Researcher: The target is a HicB family protein, possibly a single domain of it: MKSQKQFTAIYKKSGSWYLAWVEEIPGVNTQGRTLREAKENLREALSLILETNHLLTLSAFGKNKVVRESLSIAA

The starting design is an antibody Fv: VH: EVQLVESGGGLVKPGGSLKLSCTASGFLFKISAMSWVRQTPEKRLEWVAFISHSGKNKYYPDTVKGRFTISRDNAENTLYLQMSSLKSEDTAIYYCARITLNIMDYWGLGTTLTVSS VL: DIQMTQSPSSLSASLGGRVTITCKASQDIDKNLAWYQHKPGKGPRLLIHYASILQPGIPSRFSGSGSGRDYSFSISNLEPEDVATYYCLQNYPDYSFGAGTKLELK

Predicted starting complex, target first:
């Protein structure tokens, strides 16, 4: 089982909406009419972009001749 | 480059129905919320529909609620607006637009609906 | 329902000049206001969001300011391509637009 990568979710109430985005990945953003809706939408959007990037990598290189390792970045 | 192309406009009699389409390219459609906005003959802009990235959340102003349905097909990168019980005041140019943090940041060229006897 | 009162409805100005357009909201919208440029045959173009933040690629001669209910949009050093209709948009709950301002050059 692979460990989950941590991301930082940012939420801001804006009128009747909650805006949401992932601080580390500026293009992952969404909105909801409640905080729960915004959280759900953000998690789904993040999962979709991560899945899409993984499938693109498999499509480009396949399983052959790659090296995998975990990468941790000190603060 | 972001591109949004609307189609399906035309002439319809009052009480009729029409379905608009908008094809998207140049961005990851399936993670973006989308909207429809129309421009009336008086040049007013009016929001008509919102849909979340998955299609689970849909919102409408009272003027079209119950008559218009927004939908999407993420596999085909396509947004739809199904309109029914059309009235003369629905005559407009209809734009699809991408939403980023609740802001409509890219719009198509529009497609024209005319509702006339 | 938030109503946006945009002024003026039209204006005429000289090349190289400066114009200012205003929008007043019926309620406090906490800077959740955008400005759009609209030319015939094209979709609206987002210029400014959150009252004052310029979109990437928009010239700095476009500017916005305001808070609460009162917002302004200015164009300096007017150029021929600035001939358009300009709209404000509030997104503080749903969406409502100002009535538009048609800009012409003398």
């Amino acid at each position: 089982m692979k460990s989950q990568k941590q991301f930082t979710a940012i939420y801001k109430k804006s009128g009747s909406w909650y805006l949401a985005w992932v601080e580390e990945i500026p293009g992952v953003n969404t909105q909801g009419r409640t905080l729960r809706e915004a959280k759900e939408n953000l998690r789904e959007a993040l999962s979709l972009i991560l899945e899409t990037n993984h499938l693109l990598t498999l499509s480009a290189f396949g399983k052959n001749k790659v090296v995998r390792e975990s990468l941790s970045i000190a603060a | 480059e972001v591109q949004l192309v609307e189609s399906g406009g035309g002439l319809v009699k009052p009480g009729g129905s029409l379905k608009l389409s908008c094809t998207a390219s140049g961005f990851l459609f399936k993670i973006s919320a989308m909207s429809w906005v129309r421009q009336t003959p008086e040049k007013r802009l009016e929001w008509v529909a919102f849909i979340s990235h998955s299609g689970k959340n849909k919102y409408y102003p009272d003027t079209v609620k119950g008559r218009f349905t927004i939908s999407r097909d993420n596999a085909e990168n396509t947004l739809y607006l199904q309109m029914s019980s059309l009235k003369s005041e629905d005559t407009a140019i209809y734009y699809c637009a991408r939403i980023t943090l609740n802001i409509m940041d890219y719009w198509g060229l529009g497609t024209t609906l005319t509702v006339s006897s | 329902d938030i109503q946006m009162t945009q002024s003026p409805s039209s204006l005429s100005a000289s090349l190289g000049g400066r114009v200012t357009i205003t929008c007043k909201a019926s309620q406090d919208i906490d800077k959740n206001l955008a400005w759009y440029q609209h030319k015939p045959g094209k979709g609206p173009r987002l210029l400014i969001h959150y009252a004052s933040i310029l979109q990437p690629g928009i010239p700095s001669r476009f500017s916005g300011s305001g808070s609460g209910r009162d917002y302004s949009f200015s164009i300096s050093n007017l150029e021929p391509e600035d001939v358009a209709t300009y709209y404000c948009l509030q997104n503080y709950p749903d969406y409502s637009f100002g009535a538009g301002t048609k800009l012409e050059l003398k």

How does it sit on the target?

Modeller: It has no reliably predicted pose. The structures are predictions, and every outcome is computed from their modelled interfaces rather than measured. Numbering runs sequentially along each chain; binder positions carry VH or VL, and other residues are the target's. Each variant is built on and compared with the reference, the best design so far.

Researcher: What does VL D94V do in CDR-L3?

Modeller: The modelled interface rates about the same. The valine lies against W17 and Q31, with a backbone hydrogen bond to Q31, but these contacts bring no clear gain. The starting design remains the reference.

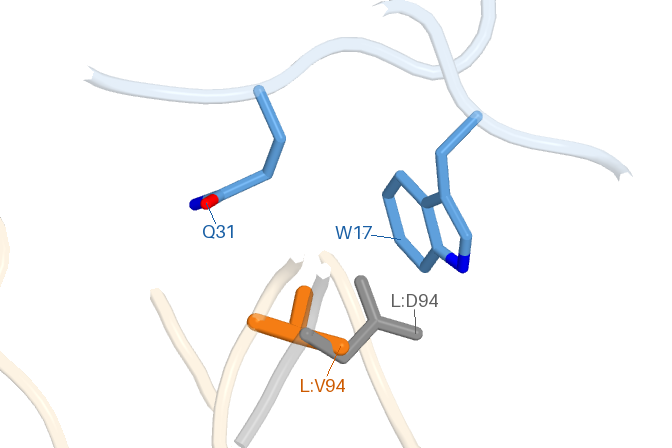
VL D94V near W17 and Q31, with the old binder laid onto the new pose, the old side chain gray, the new one orange and target residues blue. Dashes in these pictures mark polar contacts in a single prediction; the text follows the consensus of the predictions, so the two can differ.

Researcher: And VH S52Y+I99V+L101F, across CDR-H2 and CDR-H3?

Modeller: That is computed to be unfavorable. Neither design settles into a dependable pose, so contacts cannot explain the decline.

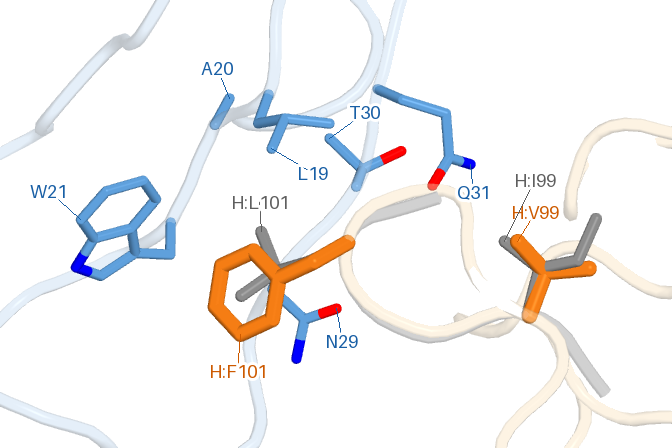
VH I99V+L101F beside target L19, W21, N29 and Q31.

Researcher: What about VH Y59N with VL N32T+D94G?

Modeller: The modelled interface deteriorates. These substitutions shrink side chains in CDR-H2, CDR-L1 and CDR-L3, but placement stays uncertain and none can be singled out.

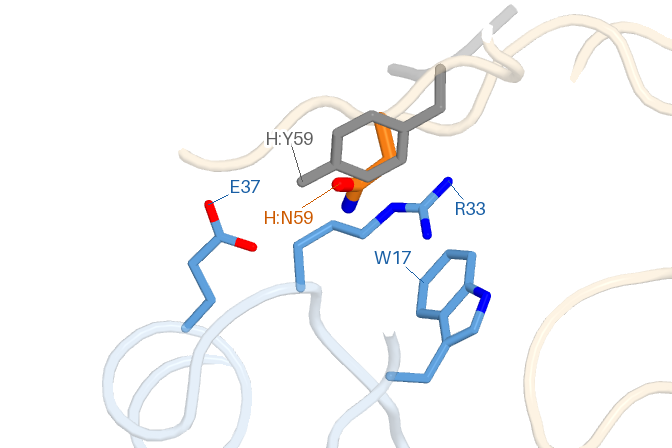
VH Y59N with target W17, R33 and E37.

Researcher: How does VH K30H+L101I+N102R fare?

Modeller: It too is computed to be unfavorable. A positive charge leaves CDR-H1 and another enters CDR-H3, with no trustworthy pose to show what matters.

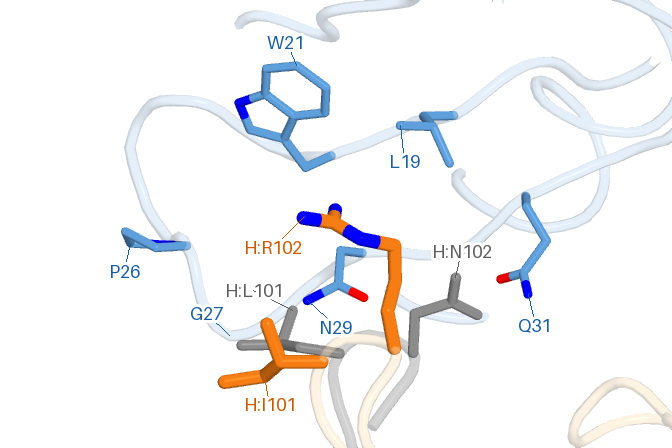
VH L101I+N102R near L19, W21, N29 and Q31, with the old binder laid onto the new pose.

Researcher: What happens with VH F50L in CDR-H2?

Modeller: The computed result is essentially neutral. The leucine rests against W17, a reasonable partner for a hydrophobic side chain, but the reference stays as it is.

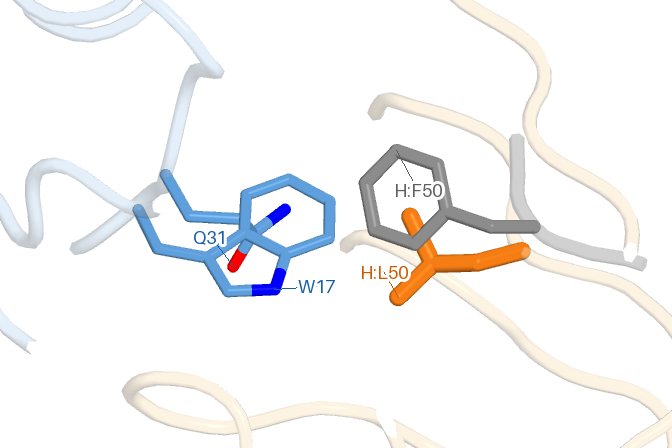
VH F50L with target W17 and Q31.

Researcher: And VH K56Y, in the same loop?

Modeller: The modelled interface deteriorates. Losing a positive charge might matter against acidic target residues, but that is conjecture without a reliable pose.

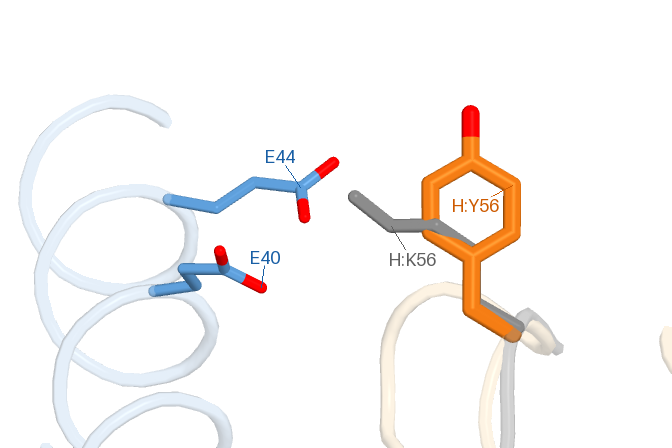
VH K56Y with target E40 and E44.

Researcher: What about VH T100D+L101F in CDR-H3?

Modeller: This pair is computed to be favorable and becomes the reference. A defined pose emerges, with VH D100 hydrogen-bonding to N29. VH F101 lies against W21 and N29, and its backbone also bonds to N29. A polar anchor beside an aromatic ring plausibly suits these target strands. VH L101F also appears in an earlier unfavorable combination, so I cannot credit it alone.

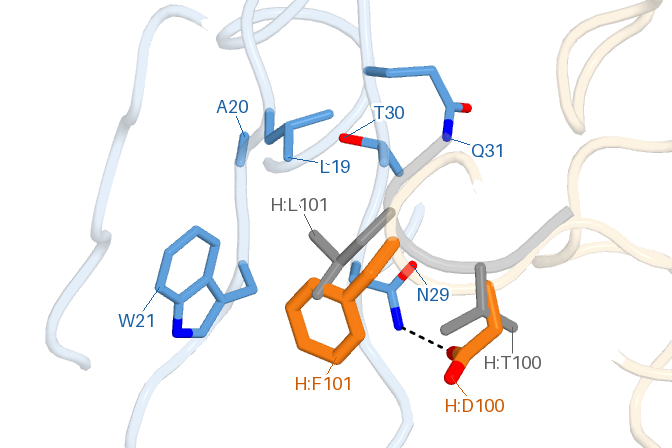
VH T100D+L101F beside target L19, W21, N29 and Q31.

Researcher: What does VH A33I+H53E do?

Modeller: The modelled interface deteriorates sharply, and the pose becomes uncertain. In the reference, VH A33 in CDR-H1 just grazes Q31, while VH H53 in CDR-H2 contacts the helical residues N41 and E44, hydrogen-bonding to the latter. Glutamate could repel E44, or isoleucine could crowd Q31.

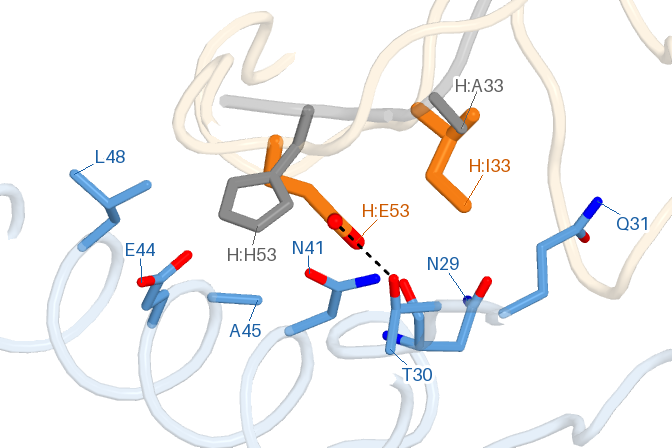
VH A33I+H53E near target Q31, N41 and E44.

Researcher: And VH H53N+D100E?

Modeller: That is computed to be unfavorable. VH E100 keeps the bond to N29, but VH N53 trades histidine's contacts for a hydrogen bond to the N41 backbone. VH S54 picks up a bond to E44, while VH K30 loses one to T52. Reduced packing against the helix may be the cost, though the longer acid could contribute.

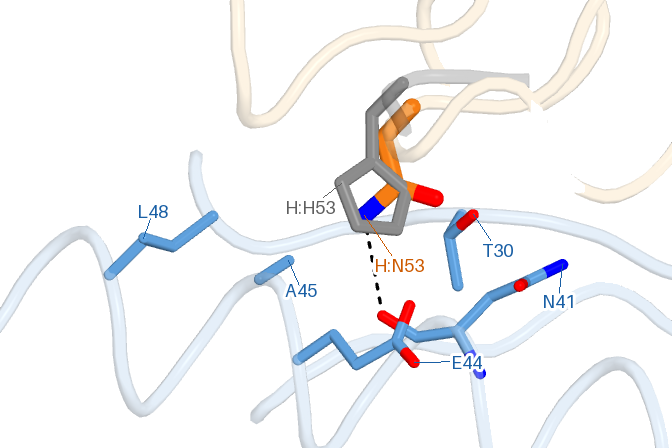
VH H53N with target N41, E44 and A45.

Researcher: What about VL N91K in CDR-L3?

Modeller: The modelled interface improves, and this is the new reference. The asparagine only brushes W17, and the lysine only brushes S14 and W17. Elsewhere, VH N102 gains contact with Q31 and VH L28 loses contact with I49. The gain belongs to this substitution, but the contacts do not clearly explain it.

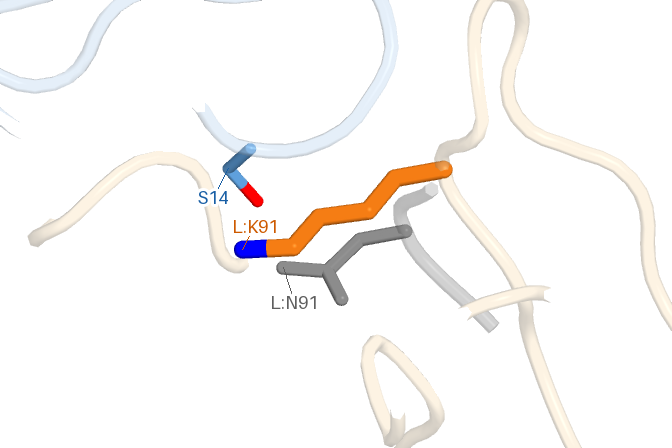
VL N91K with target S14.

Researcher: How does VH Y59F+I99L+F101S compare?

Modeller: It is computed to be strongly unfavorable, with no dependable pose left. In the reference, VH Y59 lies against W17 and R33 and hydrogen-bonds to E37, a bond phenylalanine cannot make. Serine at VH 101 removes the ring that meets W21 and N29. Either loss seems likelier to matter than replacing VH I99, which hardly reaches Q31.

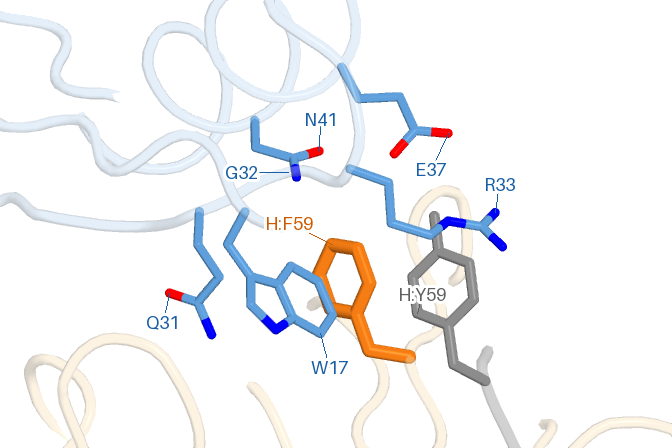
VH Y59F with target W17, R33 and E37.

Researcher: And VH H53L+I99H with VL P93N?

Modeller: The modelled interface improves, so all three enter the reference. VH L53 gives up the hydrogen bond to E44 but packs against N41, E44 and now A45, while VH S54 bonds to E44 instead. VH H99, like isoleucine, only skims Q31. VL N93 keeps proline's contact with the loop residue S16 and adds a hydrogen bond there, losing a backbone bond to W17.

VH F101 also gains contact with L19 and a backbone bond to Q31, while VH Y59 loses W17 and VH N102 loses Q31. A better fit on both helix and loop is plausible, but the contributions cannot be separated.

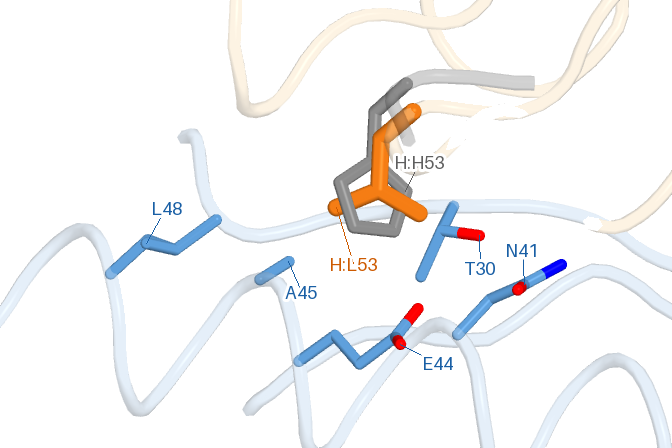
VH H53L with target N41, E44 and A45.

Researcher: What does VH L28F+L53Y+D100F give?

Modeller: A large deterioration in the modelled interface. VH F28 in CDR-H1 meets I49, where leucine meets T52, and VH K30 now touches T52. VH Y53 adds contact with T30 and bonds to E44, but VH S54 loses its bond there. VH F100 lies against N29 without aspartate's hydrogen bond. The added bulk apparently fails to repay the lost polar pairings.

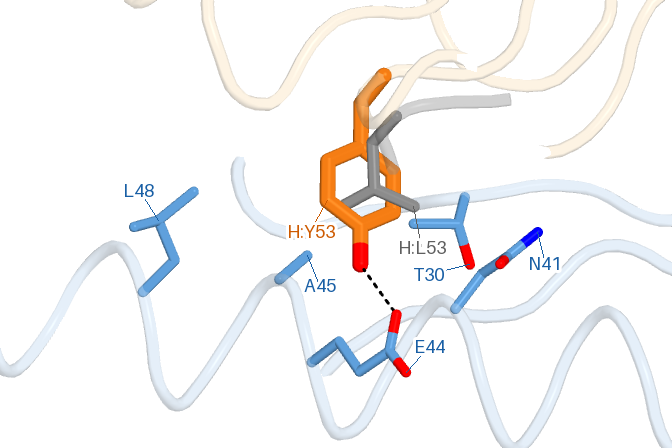
VH L53Y with target T30, N41, E44 and A45.

Researcher: What about VH F50S?

Modeller: It is computed to be markedly unfavorable. The phenylalanine covers W17 and Q31, whereas serine makes no consistent contact. VH F101 also loses its backbone bond to Q31, and VH N102 loses W17. New contacts do not compensate: VH Y59 with W17, VL D94 with S16 and VL Y95 with Q31. Since leucine is neutral in the starting design, I infer a need for hydrophobic bulk, not necessarily a ring.

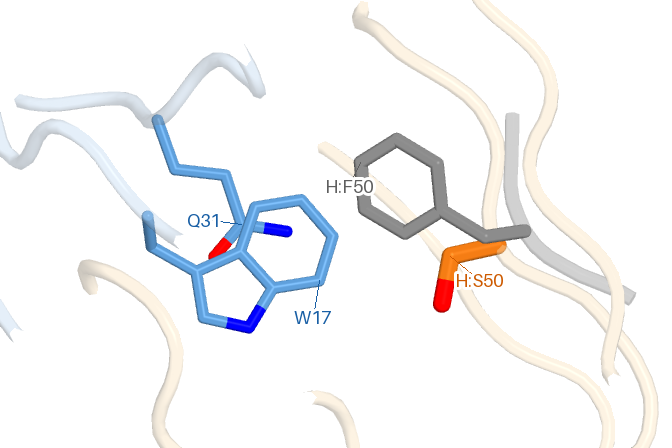
VH F50S with target W17 and Q31.

Researcher: And VH S52Y+L53F+S54F?

Modeller: The modelled interface deteriorates severely, and the placement becomes unreliable. In the reference, VH S52 brushes N41, VH L53 fits against the helix and VH S54 bonds to E44. Three consecutive rings may overcrowd this surface, and phenylalanine cannot replace the serine's hydrogen bond.

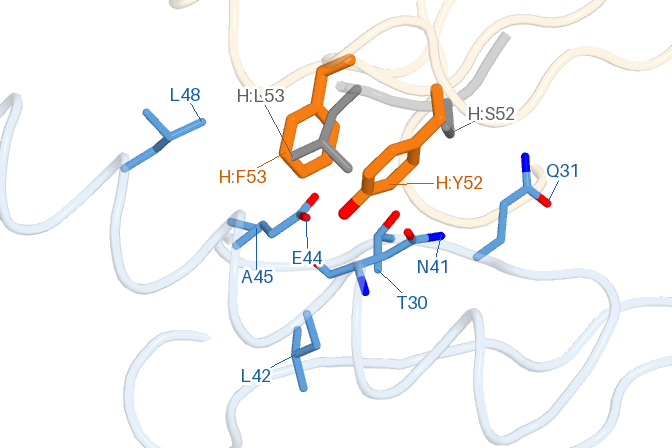
VH S52Y+L53F near target N41, E44, A45 and L48.

Researcher: How does VH K30W with VL Y95L fare?

Modeller: The pair is computed to be strongly unfavorable. VH W30 keeps lysine's contact with L48 and adds packing and a hydrogen bond with T52. In CDR-L3, however, VL Y95 rests against W17, and leucine makes no lasting contact. That loss is the likelier cause, though neither substitution is isolated.

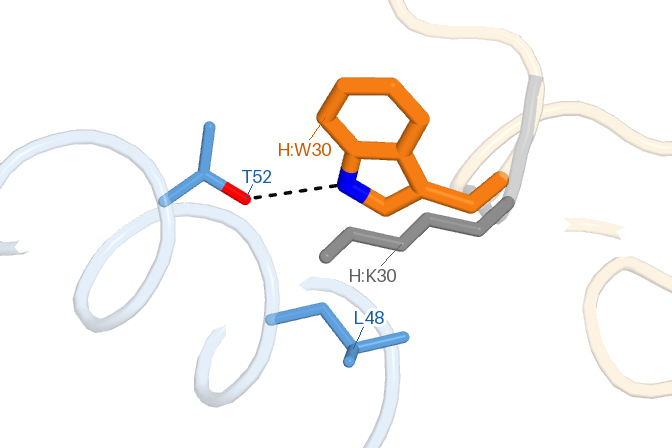
VH K30W with target L48 and T52.

Researcher: Which design is best overall?

Modeller: The one carrying VH H53L+I99H+T100D+L101F and VL N91K+P93N. It is computed to be far more favorable than the start, with moderate confidence in its interface.

Its sequence is: VH: EVQLVESGGGLVKPGGSLKLSCTASGFLFKISAMSWVRQTPEKRLEWVAFISLSGKNKYYPDTVKGRFTISRDNAENTLYLQMSSLKSEDTAIYYCARHDFNIMDYWGLGTTLTVSS VL: DIQMTQSPSSLSASLGGRVTITCKASQDIDKNLAWYQHKPGKGPRLLIHYASILQPGIPSRFSGSGSGRDYSFSISNLEPEDVATYYCLQKYNDYSFGAGTKLELK

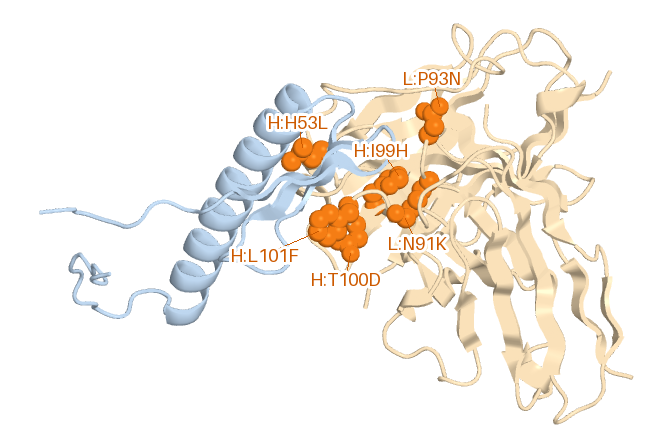
The whole final complex, with the target pale blue, the binder pale orange and side chains that differ from the start as orange spheres.

Researcher: What does this target want from a binder?

Modeller: The predictions favor hydrophobic cover on its strands, flanked by hydrogen bonds. VH F50, VH N102 and VL Y95 surround W17, while VH F101 covers L19 and W21 and bonds through its backbone to N29 and Q31. VH D100 supplies a polar partner for N29.

Along the helix, they favor moderately sized packing groups: VH L53 at N41, E44 and A45, with VH L28, K30 and I31 spanning A45, L48 and T52. Hydrogen bonds link VH S54 to E44, VH N57 to N41 and VH Y59 to E37. On the light chain, VL N32 bonds to S14, VL Y92 and N93 bond to S16, and VL D94 forms a salt bridge with R33. Lysine is favored at VL 91 for unclear reasons.

The clearest thing to avoid is a small polar residue at VH 50. From combined substitutions, and so less certainly, the predictions also discourage removing the rings at VH 101 or VL 95, dropping hydrogen-bonding groups at VH 59 or VH 100, placing an acid at VH 53, and crowding VH 52 to 54 with aromatics.